The target was a LytR/CpsA/Psr regulator C-terminal domain-containing protein.

Target sequence: MPRTSIPVTKLSDAGVVDPVEQNGDPVNQHALANTGKTVLRVRNAHATLARTLTLVTPVTVGGKAVADTVVSVPATSTRTFGDLSRALYGTNVPVDVETSGLKLVAFEP

Starting antibody Fv, with each chain numbered sequentially: VH: QVQLVQSGAEVKKPGASVKVSCKAFGYFGSIPYLHWVRQAPGQGLEWVGWIDIKSGDTNYAQKFQGRVTMTRDTSISTAYMELSRLRSDDTAVYYCARQHIKMRYLDIWGQGTMVTVSS VL: DIQMTQSPSSVSASVGDRVTIACRASESIDDDLNWYQQRPGKAPQLLIYAARVLKSGVPSRFSGSGSGTDFTLTINSLQPEDFATYYCQQKEQPPLTFGGGTKLEIK

A model of the two together, with the target as the first chain:
Amino acid sequence: MPRTSIPVTKLSDAGVVDPVEQNGDPVNQHALANTGKTVLRVRNAHATLARTLTLVTPVTVGGKAVADTVVSVPATSTRTFGDLSRALYGTNVPVDVETSGLKLVAFEP
Amino acid sequence: QVQLVQSGAEVKKPGASVKVSCKAFGYFGSIPYLHWVRQAPGQGLEWVGWIDIKSGDTNYAQKFQGRVTMTRDTSISTAYMELSRLRSDDTAVYYCARQHIKMRYLDIWGQGTMVTVSS
Amino acid sequence: DIQMTQSPSSVSASVGDRVTIACRASESIDDDLNWYQQRPGKAPQLLIYAARVLKSGVPSRFSGSGSGTDFTLTINSLQPEDFATYYCQQKEQPPLTFGGGTKLEIK
């Protein structure tokens, strides 16, 4: 099954309207187009429990797999990811969500 | 890869305590939470609680609050569940189970430890 | 605490049958539901997580559906190895309660 794309909003000096959050899709999971400057904001809507977001590292270094970036996002909190080097994450980053309660927004400067 | 091996069966009298161990082989440091689940003979599964392997923080079901203590010793990749003031309805198989790091389901289970409480 | 109610408590069926097991949460748990299979004398094994996602290696005859409070596990074309007890578990909030179980027996 193809991954659900995370919409990426291009920022401008006029400001942008804050985009509608995308619900996490734990059935299909996600893909994030990555310029190396792409920013992913993840909000955990759960009132009391942390939920896990994973940035999958599909590339190899020296012929060996690189460990995925697994992050526990605390309840009611937001975690913002940047500095997603294309050497490590590629141009299309697989993003795995534990539940639909992880709300996703992406930006490109 | 990760395997959980539990201590052997125990027979206890009412009022005693039992301490069940759960040793991880493979990658203990990657386990975010270790859960304990029990099953009385012929009955369903009952969640006892969890321990955060990294921090040592615990969460217990209300029914066991005050009688259960969950600990871990990361130097030997072992977690423990101690249940005190035992009574006959504590007779059950006690399982430890690893929480999947990404999806938070219980993906690796120990073989179970039978605890029998009889007068 | 969130109560999880499974029905039926047992079901008799034949190889090749289609069986549906229901699980109801006392309050919304969104998609925070897991299904486990337990064969006699063995520890439980995960079948489905996030209400609808099959764990890798689980046969496609198993499927899960639902969100919120009402969930189902369906087994299409039962096989001999499917005769076991099935449990739902919510992971929305502690205590992470299980349903009472559904024992699937050969007819």
């Amino acid at each position: 099954m193809p991954r659900t794309s995370i919409p990426v909003t291009k920022l401008s000096d006029a400001g942008v309207v804050d985009p509608v959050e995308q619900n996490g899709d734990p059935v299909n999971q996600h893909a994030l187009a990555n310029t190396g400057k792409t920013v992913l904001r993840v909000r955990n809507a759960h009132a009391t429990l942390a939920r896990t977001l994973t940035l999958v590292t599909p590339v190899t270094v020296g012929g060996k797999a690189v460990a995925d970036t697994v992050v526990s996002v605390p309840a009611t909190s937001t975690r913002t990811f940047g500095d997603l080097s294309r050497a490590l994450y590629g141009t299309n980053v697989p993003v795995d969500v534990e539940t639909s309660g992880l709300k996703l927004v992406a930006f490109e400067p | 890869q990760v395997q959980l091996v539990q201590s052997g069966a125990e027979v206890k009298k009412p009022g005693a305590s039992v301490k069940v161990s759960c040793k991880a082989f493979g990658y203990f440091g990657s386990i975010p939470y270790l859960h304990w689940v029990r099953q009385a003979p012929g009955q369903g599964l009952e969640w006892v609680g969890w321990i955060d392997i990294k921090s040592g923080d615990t969460n217990y079901a209300q029914k066991f609050q005050g009688r259960v203590t969950m600990t871990r010793d990361t130097s030997i990749s072992t977690a423990y569940m101690e249940l005190s003031r035992l009574r006959s309805d504590d007779t059950a198989v006690y399982y430890c189970a690893r929480q999947h790091i990404k999806m938070r389901y219980l993906d690796i289970w120990g073989q179970g430890t039978m605890v029998t409480v009889s007068s | 605490d969130i109560q999880m109610t499974q029905s039926p408590s047992s079901v008799s069926a034949s190889v090749g049958d289609r069986v549906t097991i229901a699980c109801r949460a006392s309050e919304s748990i969104d998609d925070d539901l897991n299904w486990y299979q337990q064969r006699p004398g063995k520890a439980p094994q995960l079948l489905i997580y996030a209400a609808r996602v099959l764990k890798s290696g689980v046969p496609s005859r198993f499927s899960g559906s639902g969100s919120g409070t009402d969930f189902t596990l369906t087994i299409n074309s039962l096989q001999p190895e499917d005769f076991a007890t099935y449990y739902c578990q919510q992971k929305e909030q502690p205590p992470l309660t299980f349903g009472g179980g559904t024992k699937l027996e050969i007819k």

All structures and outcomes described here were computed, and none was measured at the bench.

## Step 1: heavy-chain W50F

Heavy-chain W50F was expected to lower affinity for the target sharply. Trp50, in CDR-H2, had only grazed the target's Leu49, yet with phenylalanine there the antibody could not be placed reliably. So slight a contact does not explain the loss, though the larger indole may have supported the neighbouring loops. The starting design remained the running best.

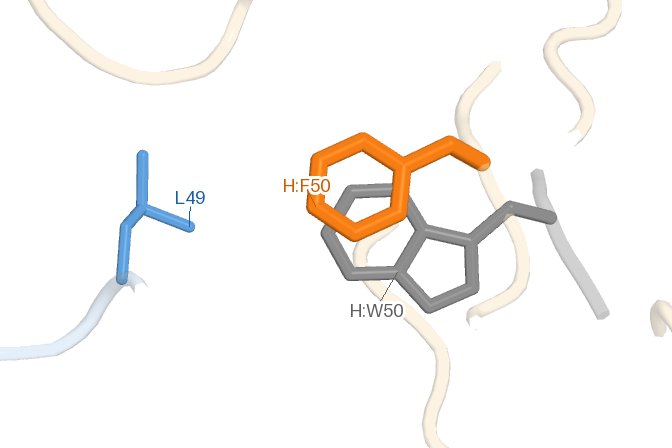
Heavy-chain W50F beside the target's Leu49, with the old side chain in gray, the new one in orange and the target in blue. The close-ups each come from a single predicted structure, whose polar contacts are dashed; the text counts only contacts that most of the models share.

## Step 2: light-chain P94Y

Light-chain P94Y made predicted binding stronger. Proline and tyrosine at this CDR-L3 position both rested against the target's Leu49, but the aromatic ring probably covered that hydrophobic side chain better. Elsewhere, heavy-chain Arg104 settled against the target's Ala50 and lost an unfavourable approach to the target's Arg51, which may also have helped. The mutation was carried forward.

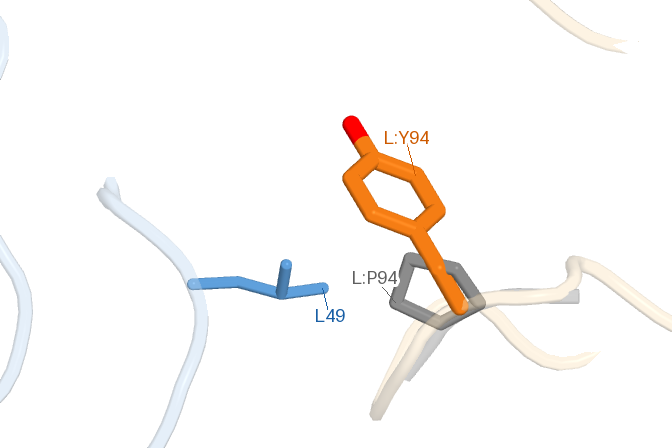
Light-chain P94Y beside the target's Leu49.

## Step 3: heavy-chain R104Y

For heavy-chain R104Y, the affinity prediction was a steep decline from the running best. Arg104, in CDR-H3, had lain against the target's Ala50 and Glu98, hydrogen-bonded to its Thr52 and Ser72, and formed a salt bridge with Glu98. Tyrosine gave no dependable complex, perhaps because a rigid, uncharged ring could not fit this polar network. Arginine stayed.

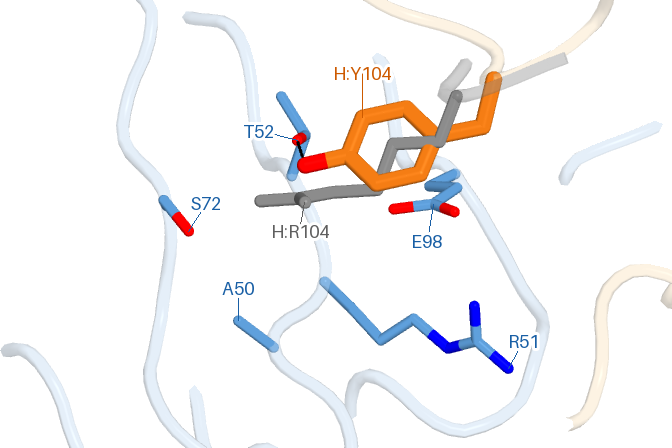
Heavy-chain R104Y among the target's Ala50, Arg51, Thr52, Ser72 and Glu98.

## Step 4: light-chain E92H

Light-chain E92H was expected to leave affinity essentially intact. Glu92, in CDR-L3, had leaned on the target's His46 and hydrogen-bonded to it. Histidine, also able to hydrogen-bond, did the same and added a bond from its own backbone, while heavy-chain Arg104 came away from the target's Ala50. These changes may have offset each other, and the mutation was not kept at this step.

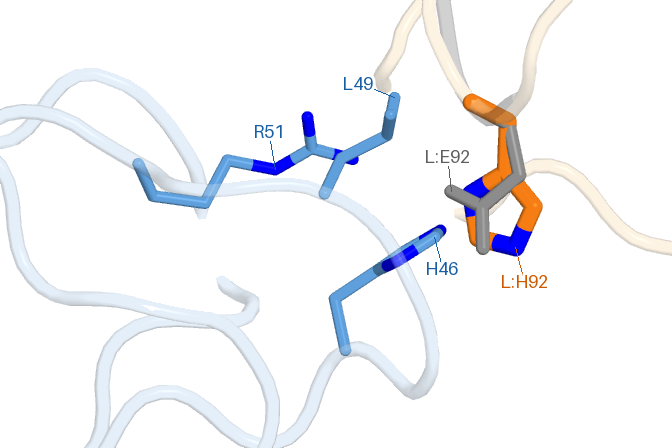
Light-chain E92H with the target's His46, Leu49 and Arg51.

## Step 5: heavy-chain M103N

Heavy-chain M103N made modelled binding weaker. Met103, in CDR-H3, had nestled against the target's Val97, whereas the shorter, polar asparagine only brushed Val97 and neighbouring Glu98. Heavy-chain Arg104 gained a hydrogen bond to the backbone of the target's Ala50 but also came close to its positively charged Arg51. Lost hydrophobic cover and added repulsion were plausible costs, and methionine was retained.

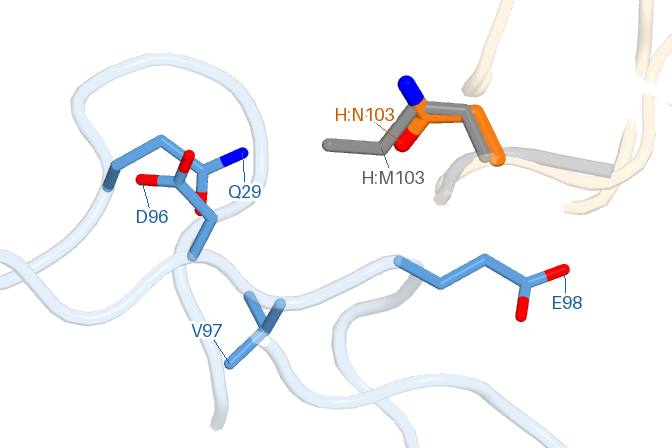
Heavy-chain M103N near the target's Gln29, Asp96, Val97 and Glu98.

## Step 6: heavy-chain K102L

With heavy-chain K102L, computed affinity fell far below that of the running best. Lys102, in CDR-H3, had lain along the target's Thr54 and formed a salt bridge with its Asp68. Leucine offers hydrocarbon but has neither the charge nor the reach, and no convincing bound arrangement emerged. The salt bridge was probably the important loss, and the mutation was dropped.

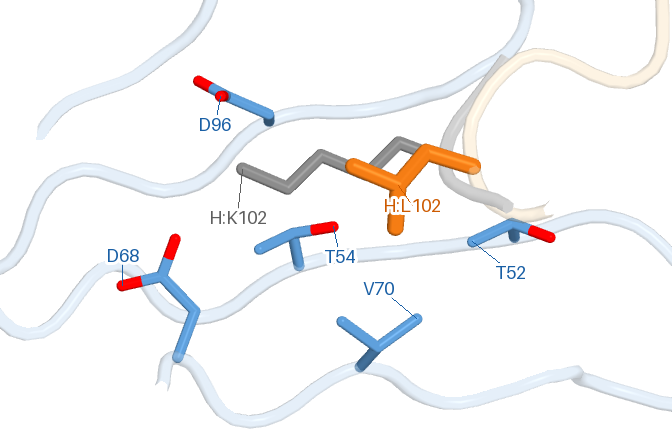
Heavy-chain K102L with the target's Thr52, Thr54, Asp68, Val70 and Asp96.

## Step 7: heavy-chain R104N

Heavy-chain R104N was expected to leave affinity about where it was. Asparagine gave up the salt bridge to the target's Glu98 and the contacts with its Ala50 and Ser72, but hydrogen-bonded to Thr52 and Glu98 and still sat against the latter. Set beside the tyrosine result, this suggested that well-placed polar groups mattered more here than positive charge. The running best kept arginine.

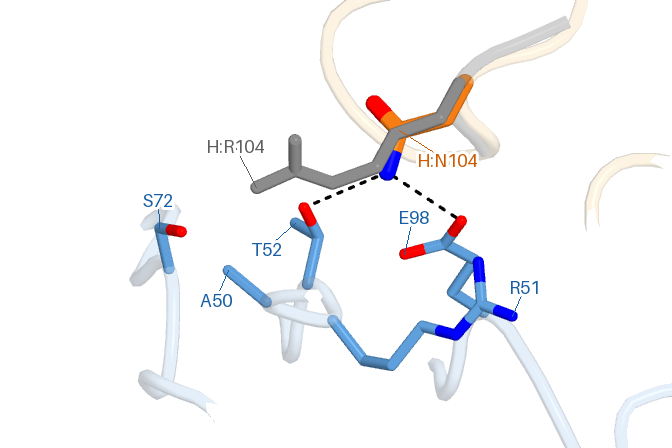
Heavy-chain R104N among the target's Ala50, Arg51, Thr52, Ser72 and Glu98.

## Step 8: light-chain D31N

Light-chain D31N made no appreciable difference to predicted binding. Asp31, in CDR-L1, had hydrogen-bonded to the backbone and side chain of the target's Ser100. Asparagine merely skimmed the target's Pro26 and Ser100, and heavy-chain Arg104 lost its contact with the target's Ala50. The contacts do not explain why these losses cost so little. Aspartate stayed.

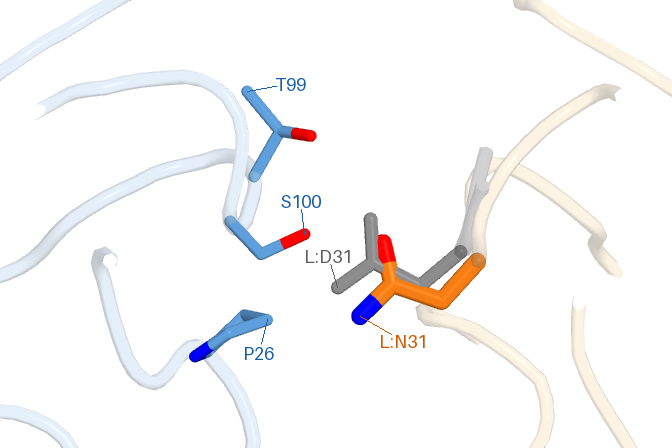
Light-chain D31N near the target's Pro26, Thr99 and Ser100.

## Step 9: light-chain E92D

For light-chain E92D, the affinity prediction showed no real departure from the running best. The shorter acid no longer rested against the target's His46, but kept a hydrogen bond to it and added one through its own backbone. Heavy-chain Arg104 again left the target's Ala50. Side-chain length seemed to matter little while His46 had a polar partner, and the mutation was not adopted.

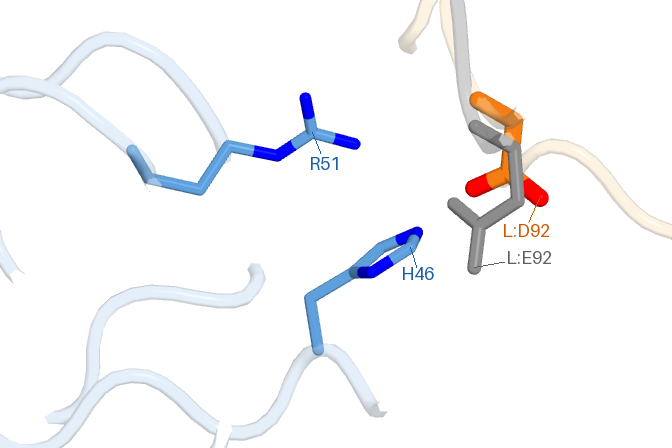
Light-chain E92D with the target's His46 and Arg51.

## Step 10: light-chain Q93D

Light-chain Q93D was expected to leave affinity much the same. Gln93, in CDR-L3, had been only marginally in contact with the target's Thr48 and Leu49, and aspartate made a hydrogen bond to Thr48. Such a bond often just replaces one to water, which may be why it brought no clear gain. Glutamine was retained.

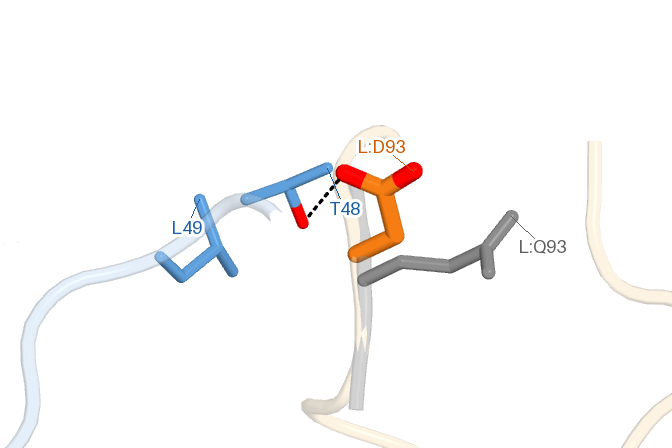
Light-chain Q93D beside the target's Thr48 and Leu49.

## Step 11: heavy-chain M103Y

Heavy-chain M103Y strengthened modelled binding. Tyrosine traded methionine's close fit against the target's Val97 for glancing contacts with its Gln29, Asp96, Val97 and Glu98, which alone hardly explain the gain. Next door, heavy-chain Lys102 acquired a salt bridge to the target's Asp96, although heavy-chain Arg104 approached the target's Arg51. The bulky ring may have positioned the loop in a way that the small asparagine could not. The mutation joined light-chain P94Y in the running best.

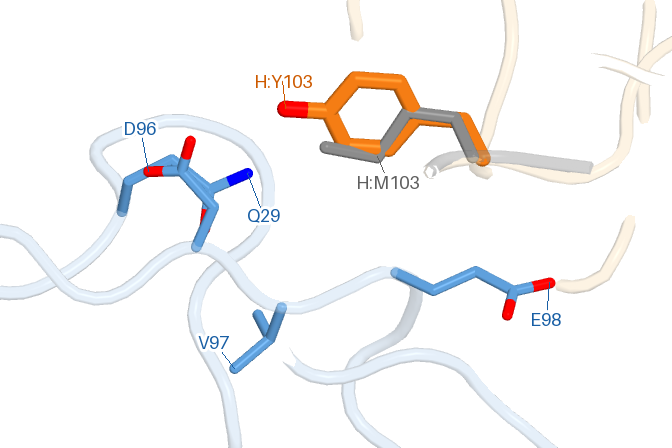
Heavy-chain M103Y near the target's Gln29, Asp96, Val97 and Glu98.

## Step 12: heavy-chain R104I

With heavy-chain R104I, computed affinity dropped steeply from the running best, and the antibody had no trustworthy placement. Branched, nonpolar isoleucine could replace neither arginine's hydrogen bonds to the target's Thr52 and Ser72 nor its salt bridge to Glu98. Together with tyrosine and asparagine, it pointed to a need for a flexible or compact hydrogen-bonding side chain here. The mutation was discarded.

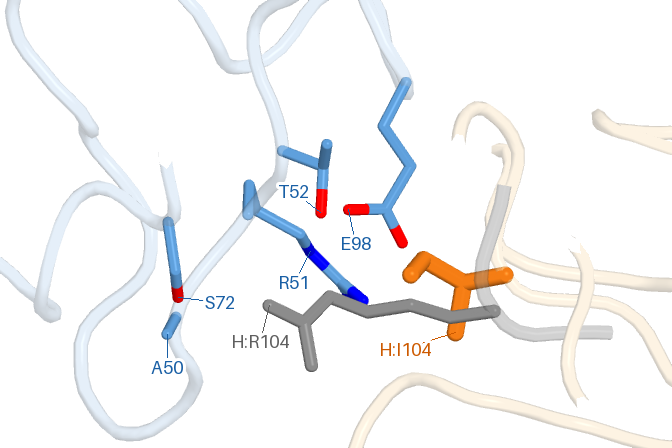
Heavy-chain R104I among the target's Ala50, Arg51, Thr52, Ser72 and Glu98.

## Step 13: light-chain R52M

Light-chain R52M was expected to leave affinity largely unchanged. Arg52, in CDR-L2, had scarcely reached the target's Val27, whereas methionine settled against it. A nonpolar side chain suits valine, but this contact was perhaps too exposed to contribute much. Arginine remained in the running best.

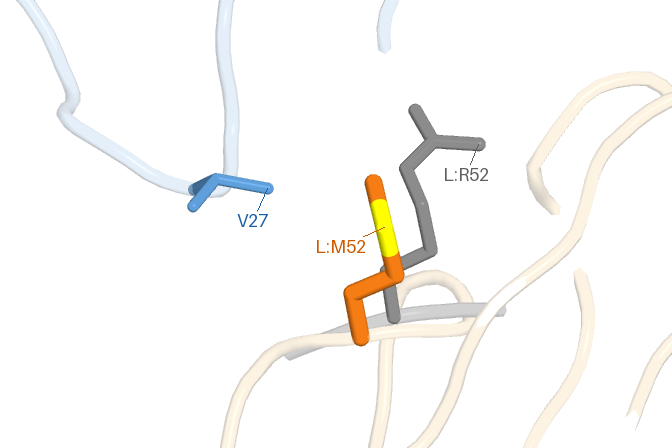
Light-chain R52M beside the target's Val27.

## Step 14: light-chain E92H

Light-chain E92H, now in a design carrying heavy-chain Tyr103, made predicted binding stronger. Histidine preserved glutamate's backbone and side-chain hydrogen bonds to the target's His46, though it fitted less snugly, and heavy-chain Ile101 gained a hydrophobic contact with the target's Val70. The local contacts do not account for the improvement. Since the same mutation had been neutral in step 4, the benefit may have depended on how Tyr103 seated the antibody. This time it was carried forward.

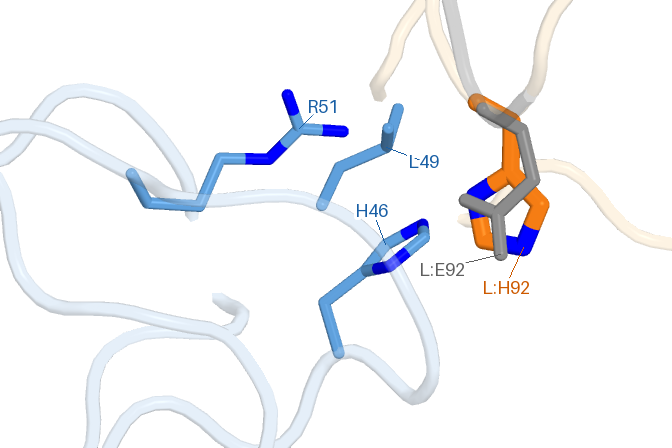
Light-chain E92H with the target's His46, Leu49 and Arg51.

## Step 15: light-chain V53A

For light-chain V53A, the affinity prediction was an improvement over the running best. Alanine at this CDR-L2 position kept valine's contact with the target's Val27. Meanwhile, heavy-chain Tyr103 gained a hydrogen bond to the target's Asp96, and light-chain Asp31 drew up against the target's Ser100. Trimming the side chain may have let the two surfaces close more fully. The mutation was kept.

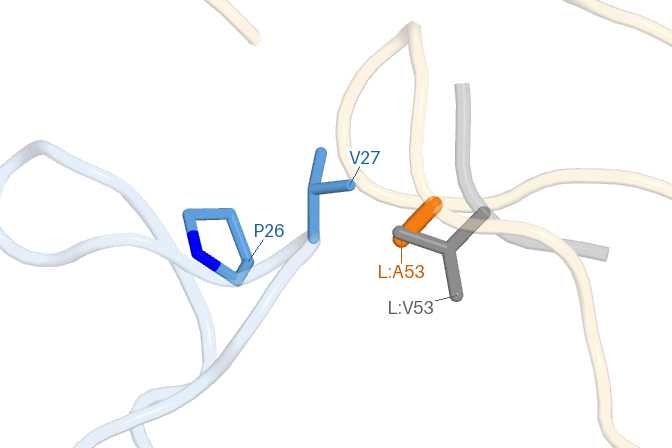
Light-chain V53A beside the target's Pro26 and Val27.

## Step 16: light-chain D31N

Light-chain D31N, repeated on the updated running best, weakened modelled binding. Asp31 now sat against the target's Thr99 and Ser100 and hydrogen-bonded to the serine's backbone and side chain. Asparagine kept only the side-chain bond, and light-chain Arg52 lost the contact it had by then made with the target's Val27. Compared with step 8, a closer fit may have made the carboxylate, a stronger hydrogen-bond acceptor, harder to replace. Aspartate stayed.

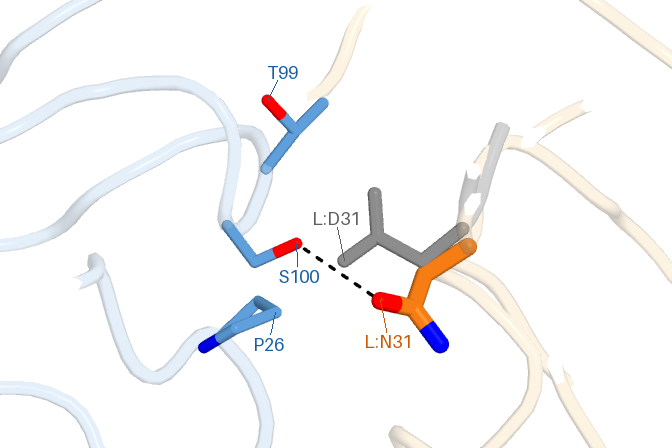
Light-chain D31N near the target's Pro26, Thr99 and Ser100.

## The final design and what the target wanted

The best design overall came from step 15 and combined heavy-chain M103Y with light-chain V53A/E92H/P94Y. It was predicted to bind far better than the start, with a confidently modelled interface.

Final sequence: VH: QVQLVQSGAEVKKPGASVKVSCKAFGYFGSIPYLHWVRQAPGQGLEWVGWIDIKSGDTNYAQKFQGRVTMTRDTSISTAYMELSRLRSDDTAVYYCARQHIKYRYLDIWGQGTMVTVSS VL: DIQMTQSPSSVSASVGDRVTIACRASESIDDDLNWYQQRPGKAPQLLIYAARALKSGVPSRFSGSGSGTDFTLTINSLQPEDFATYYCQQKHQYPLTFGGGTKLEIK

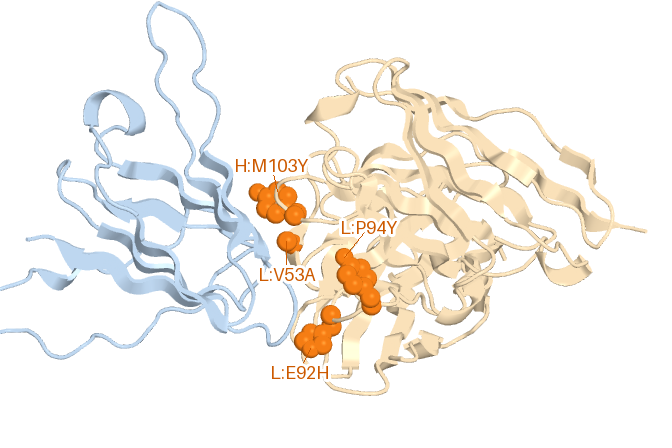
The whole final complex, with the target in pale blue, the binder in pale orange and the side chains that differ from the start as orange spheres.

In CDR-H3, the predictions favoured polar side chains facing the target's acids and hydroxyls. Heavy-chain Lys102 supplied a long, positive partner for the target's Asp68 at first and its Asp96 in the end, and heavy-chain Tyr103 offered a bulky ring whose hydroxyl could bond to Asp96. Heavy-chain position 104 called for hydrogen bonding to the target's Thr52 and a polar partner for its Glu98, which arginine or asparagine provided.

On the light chain, they favoured aromatic Tyr94 against the target's Leu49 and small Ala53 against its Val27. In the later designs they also preferred light-chain His92 at the target's His46 and light-chain Asp31 at its Ser100, so a swap that looked neutral in one design could matter in another. Added contacts from light-chain positions 52 and 93 brought no clear benefit.

The changes to avoid, by these predictions, were leucine at heavy-chain 102, asparagine at 103, tyrosine or isoleucine at 104, and asparagine at light-chain 31 once the fit had tightened. They also argued against shrinking heavy-chain Trp50 to phenylalanine, however little it touched the target.